# Side-chain swaps in a minibinder against an archaeal thioredoxin-like protein

The target was a thioredoxin-like fold domain-containing protein from Archaea.

Target sequence: MEGLVVSGRFKIVIFKSERTPKYSQVVKTVRSSLEKLGLDLEVEEVDVSKNPEMAVRSGVISTPTIDIVGLNWRFIGLPTEDELIAVLESLKEEGEKRGKEE

Starting binder sequence: GDEEAAKLLKELAEKFSKGELTDKEVKEIAKKVKKEAEKKNPELAKILEKILKGDETKEKIYKEFQKVLEKNPEKQPKLKAAAFIIILYYFPN

Predicted complex (target, then binder):
Amino acid sequence: MEGLVVSGRFKIVIFKSERTPKYSQVVKTVRSSLEKLGLDLEVEEVDVSKNPEMAVRSGVISTPTIDIVGLNWRFIGLPTEDELIAVLESLKEEGEKRGKEE
Amino acid sequence: GDEEAAKLLKELAEKFSKGELTDKEVKEIAKKVKKEAEKKNPELAKILEKILKGDETKEKIYKEFQKVLEKNPEKQPKLKAAAFIIILYYFPN
Repeated sequence: MEGLVVSGRFKIVIFKSERTPKYSQVVKTVRSSLEKLGLDLEVEEVDVSKNPEMAVRSGVISTPTIDIVGLNWRFIGLPTEDELIAVLESLKEEGEKRGKEE
Repeated sequence: GDEEAAKLLKELAEKFSKGELTDKEVKEIAKKVKKEAEKKNPELAKILEKILKGDETKEKIYKEFQKVLEKNPEKQPKLKAAAFIIILYYFPN
């Protein structure tokens, strides 16, 4: 039940380009963080050179940018795993608050 | 009505994605994007001028561009997209 509520409201979008250095490390950090937290979120990768209008409409100014849709939070550049986990843990807190308010 | 911006964006995006842009080509296209921006978005034109002069830091360019994107998010999407690719070319990180 909790996983469905969280996964239905939140996803991660990674904005990238051909020139994004160490992009595989960015993806690994995101997926490792989700795995450690037991979060099953959709991860979408967007190449900004293929859809640059979408990127600017989303306010992306550089790559990589990691957008946590639903939290109104983003990282510009490559965060550490600890930084990413600290933000993603708030998704568990949101789930707990909604359950108690019932 | 931003047919010129659409042409400039198409050339930039296609060549950028293939790694085929040269410094000369980007400079020439950026001058044309700046000229279009002078008509429609003077703040964006100033950013492009600073990039072409080469006398501003990456951090200041990003900050100014972020303000342009936030101010009127639905206006001039093709022109803003062209400027975005130019910024990615000059500041790849």

All structures and outcomes reported here came from computational prediction, not from measurement.

## The target loops around Ser17 and Val48

In step 1, making F16Y+L69F in the starting binder was predicted to weaken binding greatly. Phe16, in binder helix 1, had rested against the target's Ser17, Arg19 and Ser49, while Leu69, in helix 4, had lain against the target's Val56 and Gly59. The variant could not be placed reliably on the target, so its new contacts were unknown. Both swaps added bulk and may have crowded the interface, but their effects could not be separated. Neither was kept.

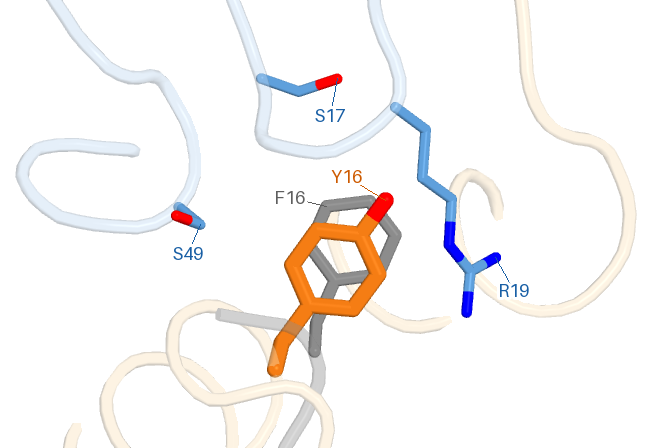
The F16Y swap is shown with the old side chain in gray, the new one in orange, and target residues Ser17, Arg19 and Ser49 in blue. These views use one predicted model apiece and draw its polar contacts as dashes; the text goes by what most predictions agree on, which may be fewer bonds.

In step 2, L88T made the modelled binder bind far worse than the parent sequence, which was still the starting design. Leu88, in helix 5, had touched the target's Val48 and Ser62, and with threonine no dependable arrangement of the complex emerged. Threonine is shorter and branches at its beta carbon, next to the backbone, so it may have both reached the target poorly and strained the helix. The swap was discarded.

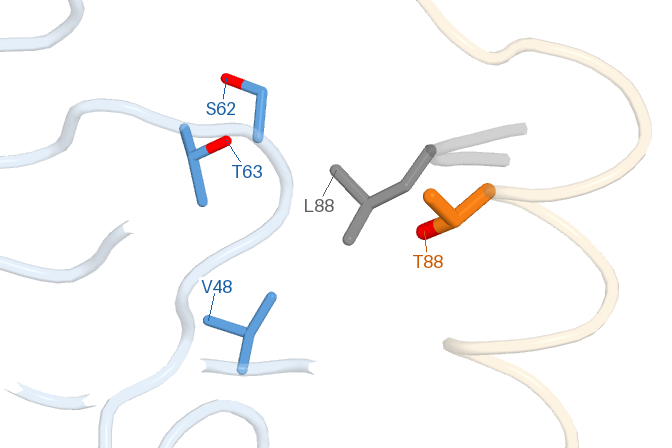
The L88T swap is shown with target residues Val48, Ser62 and Thr63.

The prediction for step 3 was that F84L would make binding stronger. Phe84, in binder helix 5, had spread across a hydrophobic patch formed by the target's Val48, Ala55, Val56, Val60 and Ile61. Leucine retained only Val48, Val56 and Ile61, while the binder's Leu88 gained packing against target Val48. The smaller side chain plausibly let the helix settle more comfortably, despite touching less of the patch. This variant became the parent sequence.

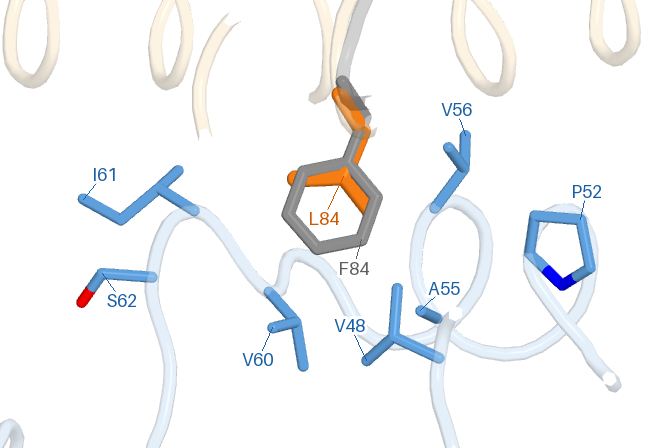
The F84L swap is shown among target residues including Val48, Ala55, Val56, Val60 and Ile61.

The F16H variant of step 4 underperformed the parent sequence in predicted binding. Histidine replaced the phenylalanine's packing against target Ser17, Arg19 and Ser49 with a hydrogen bond to Ser49. Elsewhere in the binder, Lys78 gained contact with target Glu53, but Leu88 lost target Thr63 and Asn93 lost target Pro21. The hydrogen bond apparently did not repay the loss of a broad nonpolar ring lying across these loops, and Phe16 was retained.

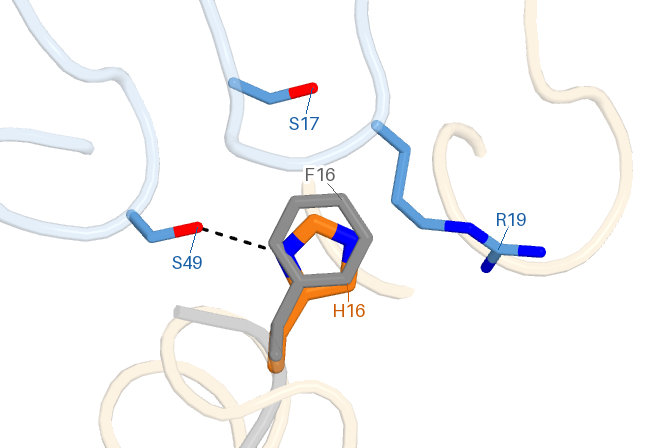
The F16H swap is shown beside target residues Ser17, Arg19 and Ser49.

## The target's Glu53–Arg57 helical face and Ile61–Thr63 loop

When Y62H+P77L was made in step 5, the binder was predicted to bind the target better. Pro77, near the start of binder helix 5, had only grazed target Glu53, whereas leucine lay across the target's Glu53, Val56 and Arg57. The binder's nearby Glu74 also gained packing and a salt bridge with Arg57. In helix 4, His62 kept the tyrosine's contact with target Ile61 but not with Ser62, and binder Leu88 lost contact with target Thr63.

Leucine can cover both a valine and the nonpolar stems of charged side chains, which offered one explanation, although neither swap was tested alone. Both were carried forward.

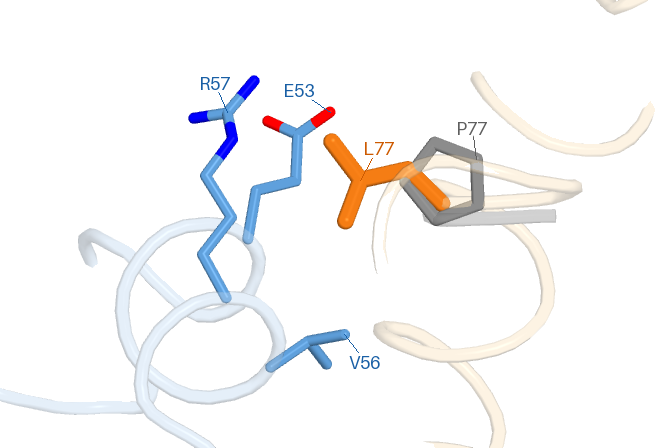
The P77L swap is shown with target residues Glu53, Val56 and Arg57.

In step 6, L88E improved the binder's computed binding to the target. Where Leu88 had leaned on target Val48 and Ser62, glutamate hydrogen-bonded to the target's Ser17 and Thr63, including the Thr63 backbone, and also packed against that threonine. The binder's His62, Gln66 and Pro92 gained contacts with target Ser62, Ile61 and Pro21, respectively, while its Leu84 lost target Val48 and its Asn93 lost target Pro21.

A carboxylate can accept hydrogen bonds from hydroxyl groups and backbone amides, so glutamate probably satisfied polar groups that leucine could not. The swap joined the parent sequence.

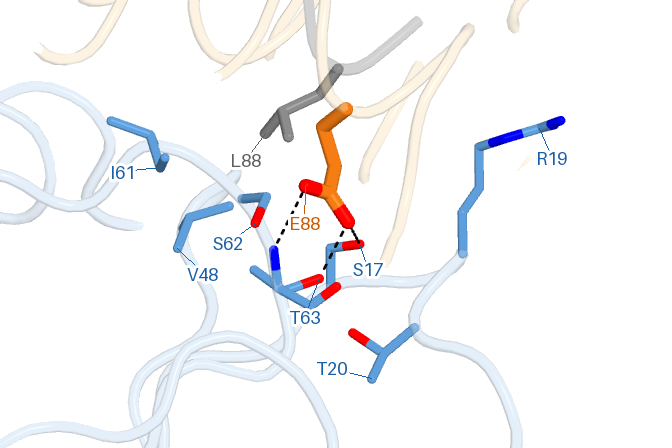
The L88E swap is shown among target residues including Ser17, Val48, Ser62 and Thr63.

## The binder's loops and termini

According to the prediction in step 7, P73A would leave binding about the same. Pro73, in the loop between binder helices 4 and 5, touched target Val56, and alanine did likewise. A small nonpolar side chain seemed sufficient there, with no evident need for the proline ring. The parent sequence kept Pro73.

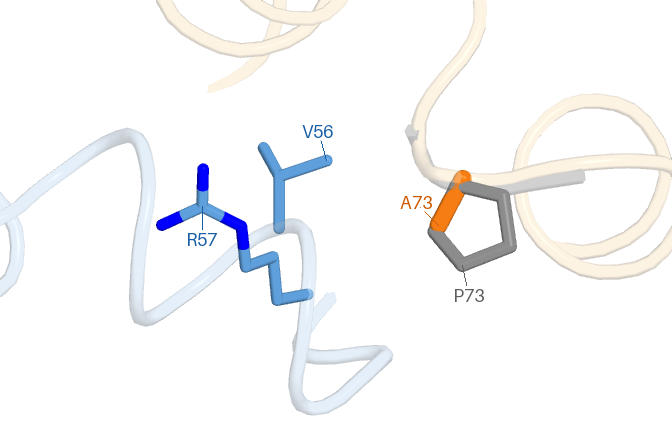
The P73A swap is shown near target residues Val56 and Arg57.

In step 8, the G1S variant's predicted binding paralleled that of the parent sequence. Neither glycine nor serine at the binder's amino terminus made lasting contact with the target, so the added hydroxyl presumably had nothing there to engage. The swap was not adopted.

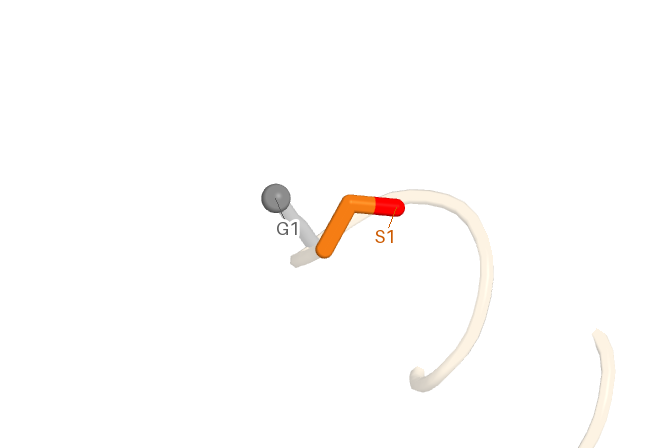
The G1S swap is shown with no target residue near enough to be drawn.

With E88L+N93Y made in step 9, the binder was expected to bind the target worse. Leu88 returned to target Val48 and Ser62, giving up the hydrogen bonds to Ser17 and Thr63. At the binder's carboxyl terminus, Asn93 had formed a backbone-to-backbone hydrogen bond with target Thr63, whereas tyrosine rested on target Pro21. Binder Leu84 regained target Val48, but the binder's His62, Gln66 and Pro73 lost target Ser62, Ile61 and Val56, respectively.

The result was consistent with step 6 and suggested that hydrogen bonding around target Thr63 mattered, although the share due to N93Y remained unknown. Both swaps were dropped.

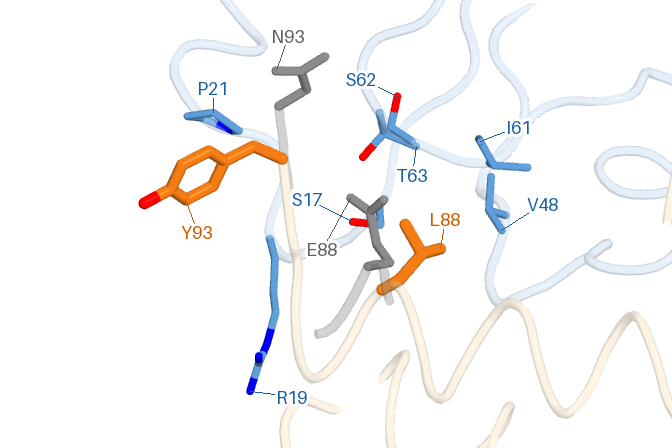
The E88L+N93Y swaps are shown with target residues including Ser17, Pro21, Val48, Ser62 and Thr63.

## The contact face of binder helix 5

In step 10, the reversion L84F reduced the binder's predicted binding. Leucine had contacted target Val56 and Ile61; phenylalanine reached the target's Val48, Ala55, Val60 and Ile61 but no longer Val56. This repeated the preference of step 3 in a changed background, implying that fit within the patch mattered more than the breadth of contact. Leu84 stayed.

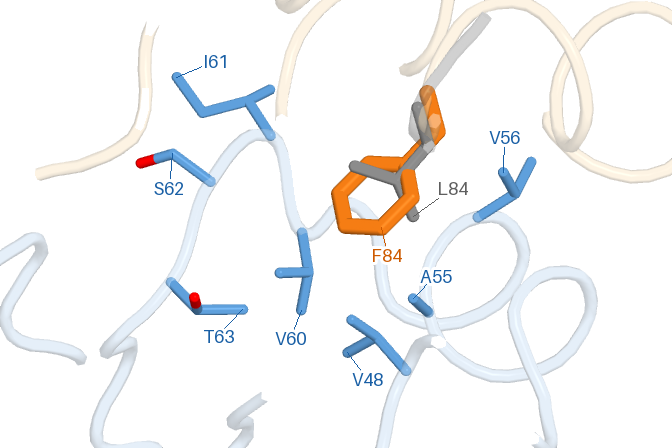
The L84F swap is shown among target residues including Val48, Ala55, Val56, Val60 and Ile61.

The calculation for step 11 indicated that K78R would make little difference to binding. Lysine and arginine at this helix 5 position each formed a salt bridge with target Glu53, so either positive group appeared adequate. The parent sequence was left unchanged.

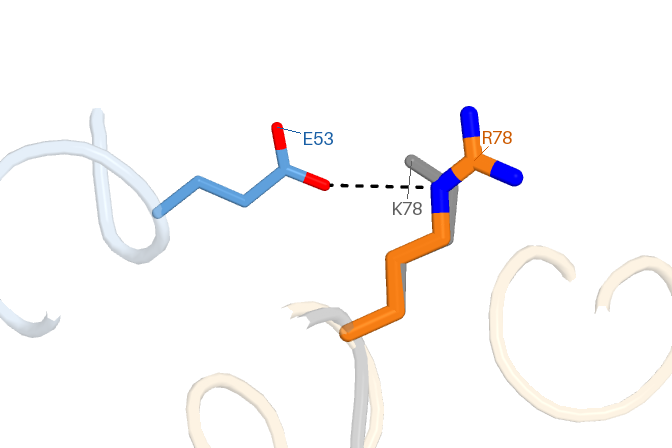
The K78R swap is shown with target residue Glu53.

The E74W+E88Q variant of step 12 fell short of the parent sequence in modelled binding. Glu74, in the binder loop before helix 5, had packed and formed a salt bridge with target Arg57, which tryptophan merely brushed. Gln88 exchanged the glutamate's bonds to target Ser17 and Thr63 for backbone-mediated hydrogen bonds with target Arg19 and Ile61. Binder Leu69 and Leu84 picked up target Ile61 and Pro52, while binder Leu9, Phe16 and His62 lost target Pro52, Ser17 and Ser62, respectively.

Each swap removed a carboxylate that had polar partners on the target, so either or both could have caused the decline. Neither was retained.

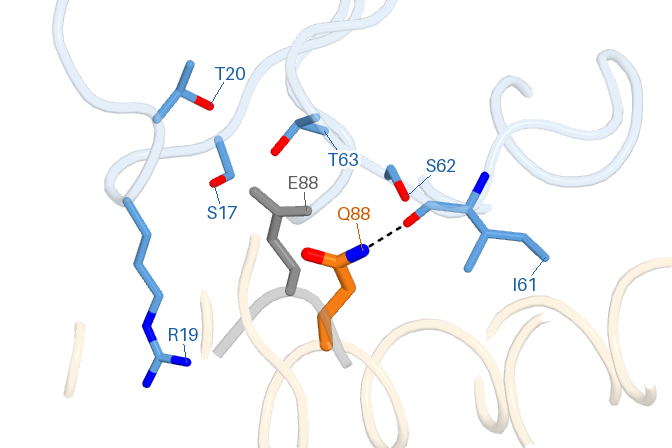
The E88Q swap is shown with target residues including Ser17, Arg19, Ile61 and Thr63.

When L84I was made in step 13, the binder was predicted to bind far worse. Isoleucine kept contact with target Val56 and added Val48 and Ala55, but lost Ile61. Binder Leu69 gained target Val56, whereas the binder's His62, Pro73 and Pro92 parted from target Ser62, Val56 and Arg19, respectively.

Because leucine and isoleucine are isomers of similar hydrophobicity, shape was the likely cause. Branching next to the backbone may have changed how helix 5 sat on the target. The swap was rejected.

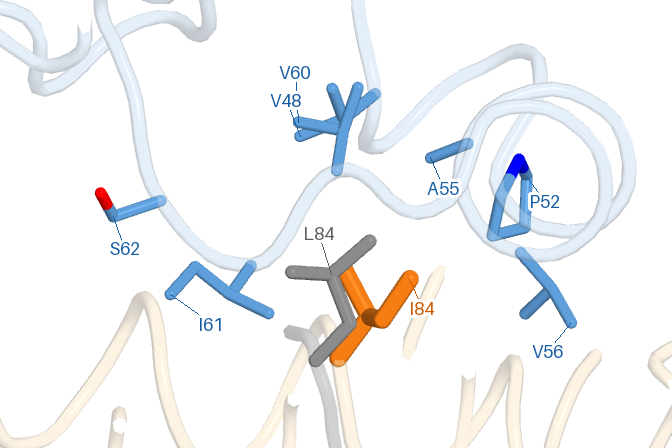
The L84I swap is shown among target residues including Val48, Ala55, Val56 and Ile61.

In step 14, E88K made the binder bind the target worse in the model. Lysine still hydrogen-bonded to target Thr63 and reached the backbone of target Ile61, but the bonds to Ser17 and the Thr63 backbone disappeared. In helix 4, Gln66 gained a hydrogen bond to the backbone of target Gly59, and Leu69 gained target Val56 and Ile61. In helix 1, Leu9 lost target Pro52, and Phe16 lost target Ser17 and Arg19.

A charged lysine side chain donates hydrogen bonds but cannot accept them, which probably made it a poor substitute at a site suited to a carboxylate. Glu88 was kept.

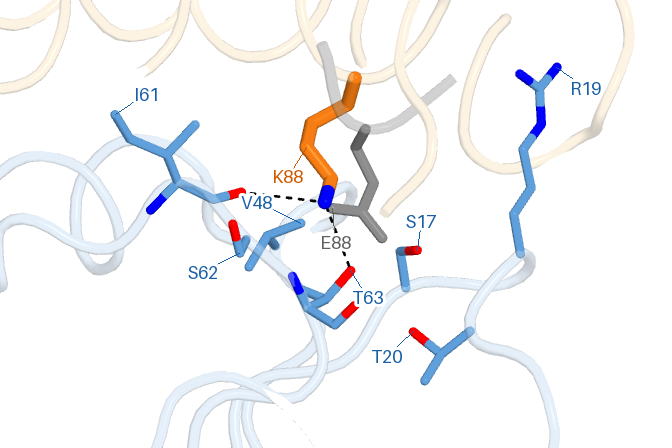
The E88K swap is shown with target residues including Ser17, Arg19, Ile61 and Thr63.

## The target loops at Lys50 and Ser62

On the prediction for step 15, S17E+H62F would leave binding essentially unchanged. The binder's Ser17, in helix 1, lay against target Lys50, and glutamate kept that contact without forming a salt bridge. In helix 4, Phe62 preserved the histidine's contact with target Ser62 and added Ile61, while binder Pro73 lost target Val56. The swaps may each have been neutral or may have offset one another, and neither was carried forward.

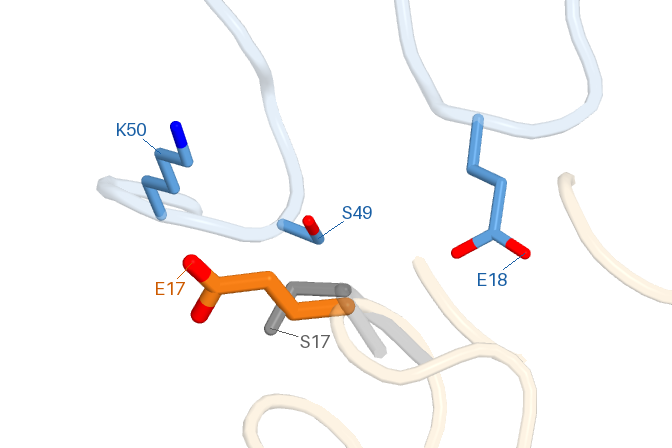
The binder's S17E swap is shown with target residues Glu18, Ser49 and Lys50.

In step 16, the H62K variant's computed binding was weaker than that of the parent sequence. Lysine touched target Ser62 as histidine had, and the only contact lost was between binder Pro92 and target Pro21. The contacts did not clearly explain the decline, although a preference for a ring at position 62 would fit the tyrosine, histidine and phenylalanine variants. His62 was retained.

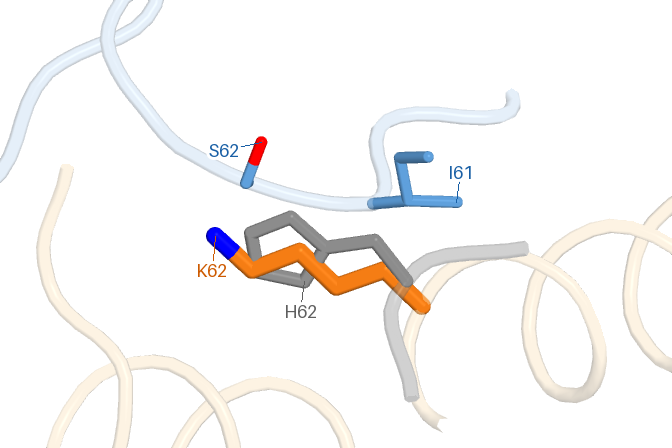
The H62K swap is shown beside target residues Ile61 and Ser62.

## The whole interface

The best design was the one reached in step 6, carrying Y62H+P77L+F84L+L88E. It was predicted to bind far better than the starting binder, and its interface was modelled with confidence.

Final binder sequence: GDEEAAKLLKELAEKFSKGELTDKEVKEIAKKVKKEAEKKNPELAKILEKILKGDETKEKIHKEFQKVLEKNPEKQLKLKAAALIIIEYYFPN

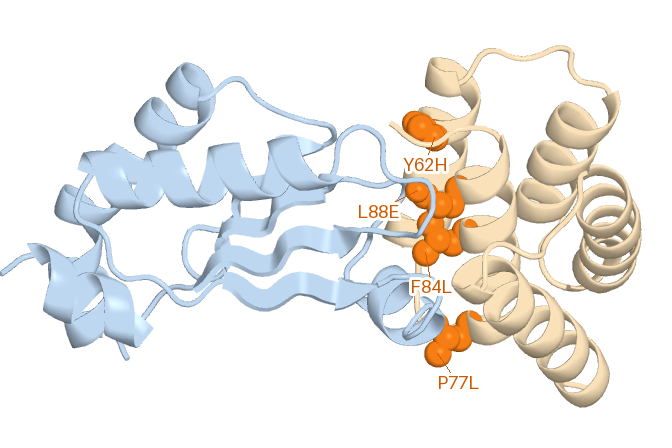
The final complex is shown with the target in pale blue, the binder in pale orange, and the side chains changed by Y62H+P77L+F84L+L88E as orange spheres.

The predictions favored an interface built around binder helix 5, with the clearest evidence at positions 84 and 88. Position 84 did best as leucine against the target's Val56 and Ile61, and position 88 as glutamate, hydrogen-bonded to the target's Ser17 and Thr63. Along the target's helix, the favored design laid Leu77 across Glu53, Val56 and Arg57, paired its own Glu74 with target Arg57, and offered target Glu53 a positive charge at position 78, where lysine and arginine served alike. Support for Leu77 and Glu74 came only from paired swaps.

Outside helix 5, the predictions favored phenylalanine at binder position 16 and, more tentatively, an aromatic ring at position 62, while small swaps at positions 1 and 73 mattered little. They weighed most heavily against beta-branched replacements, namely isoleucine at 84 and threonine at 88, and against the combined enlargement F16Y+L69F. They also disfavored phenylalanine at 84, leucine or lysine at 88, histidine at 16 and lysine at 62.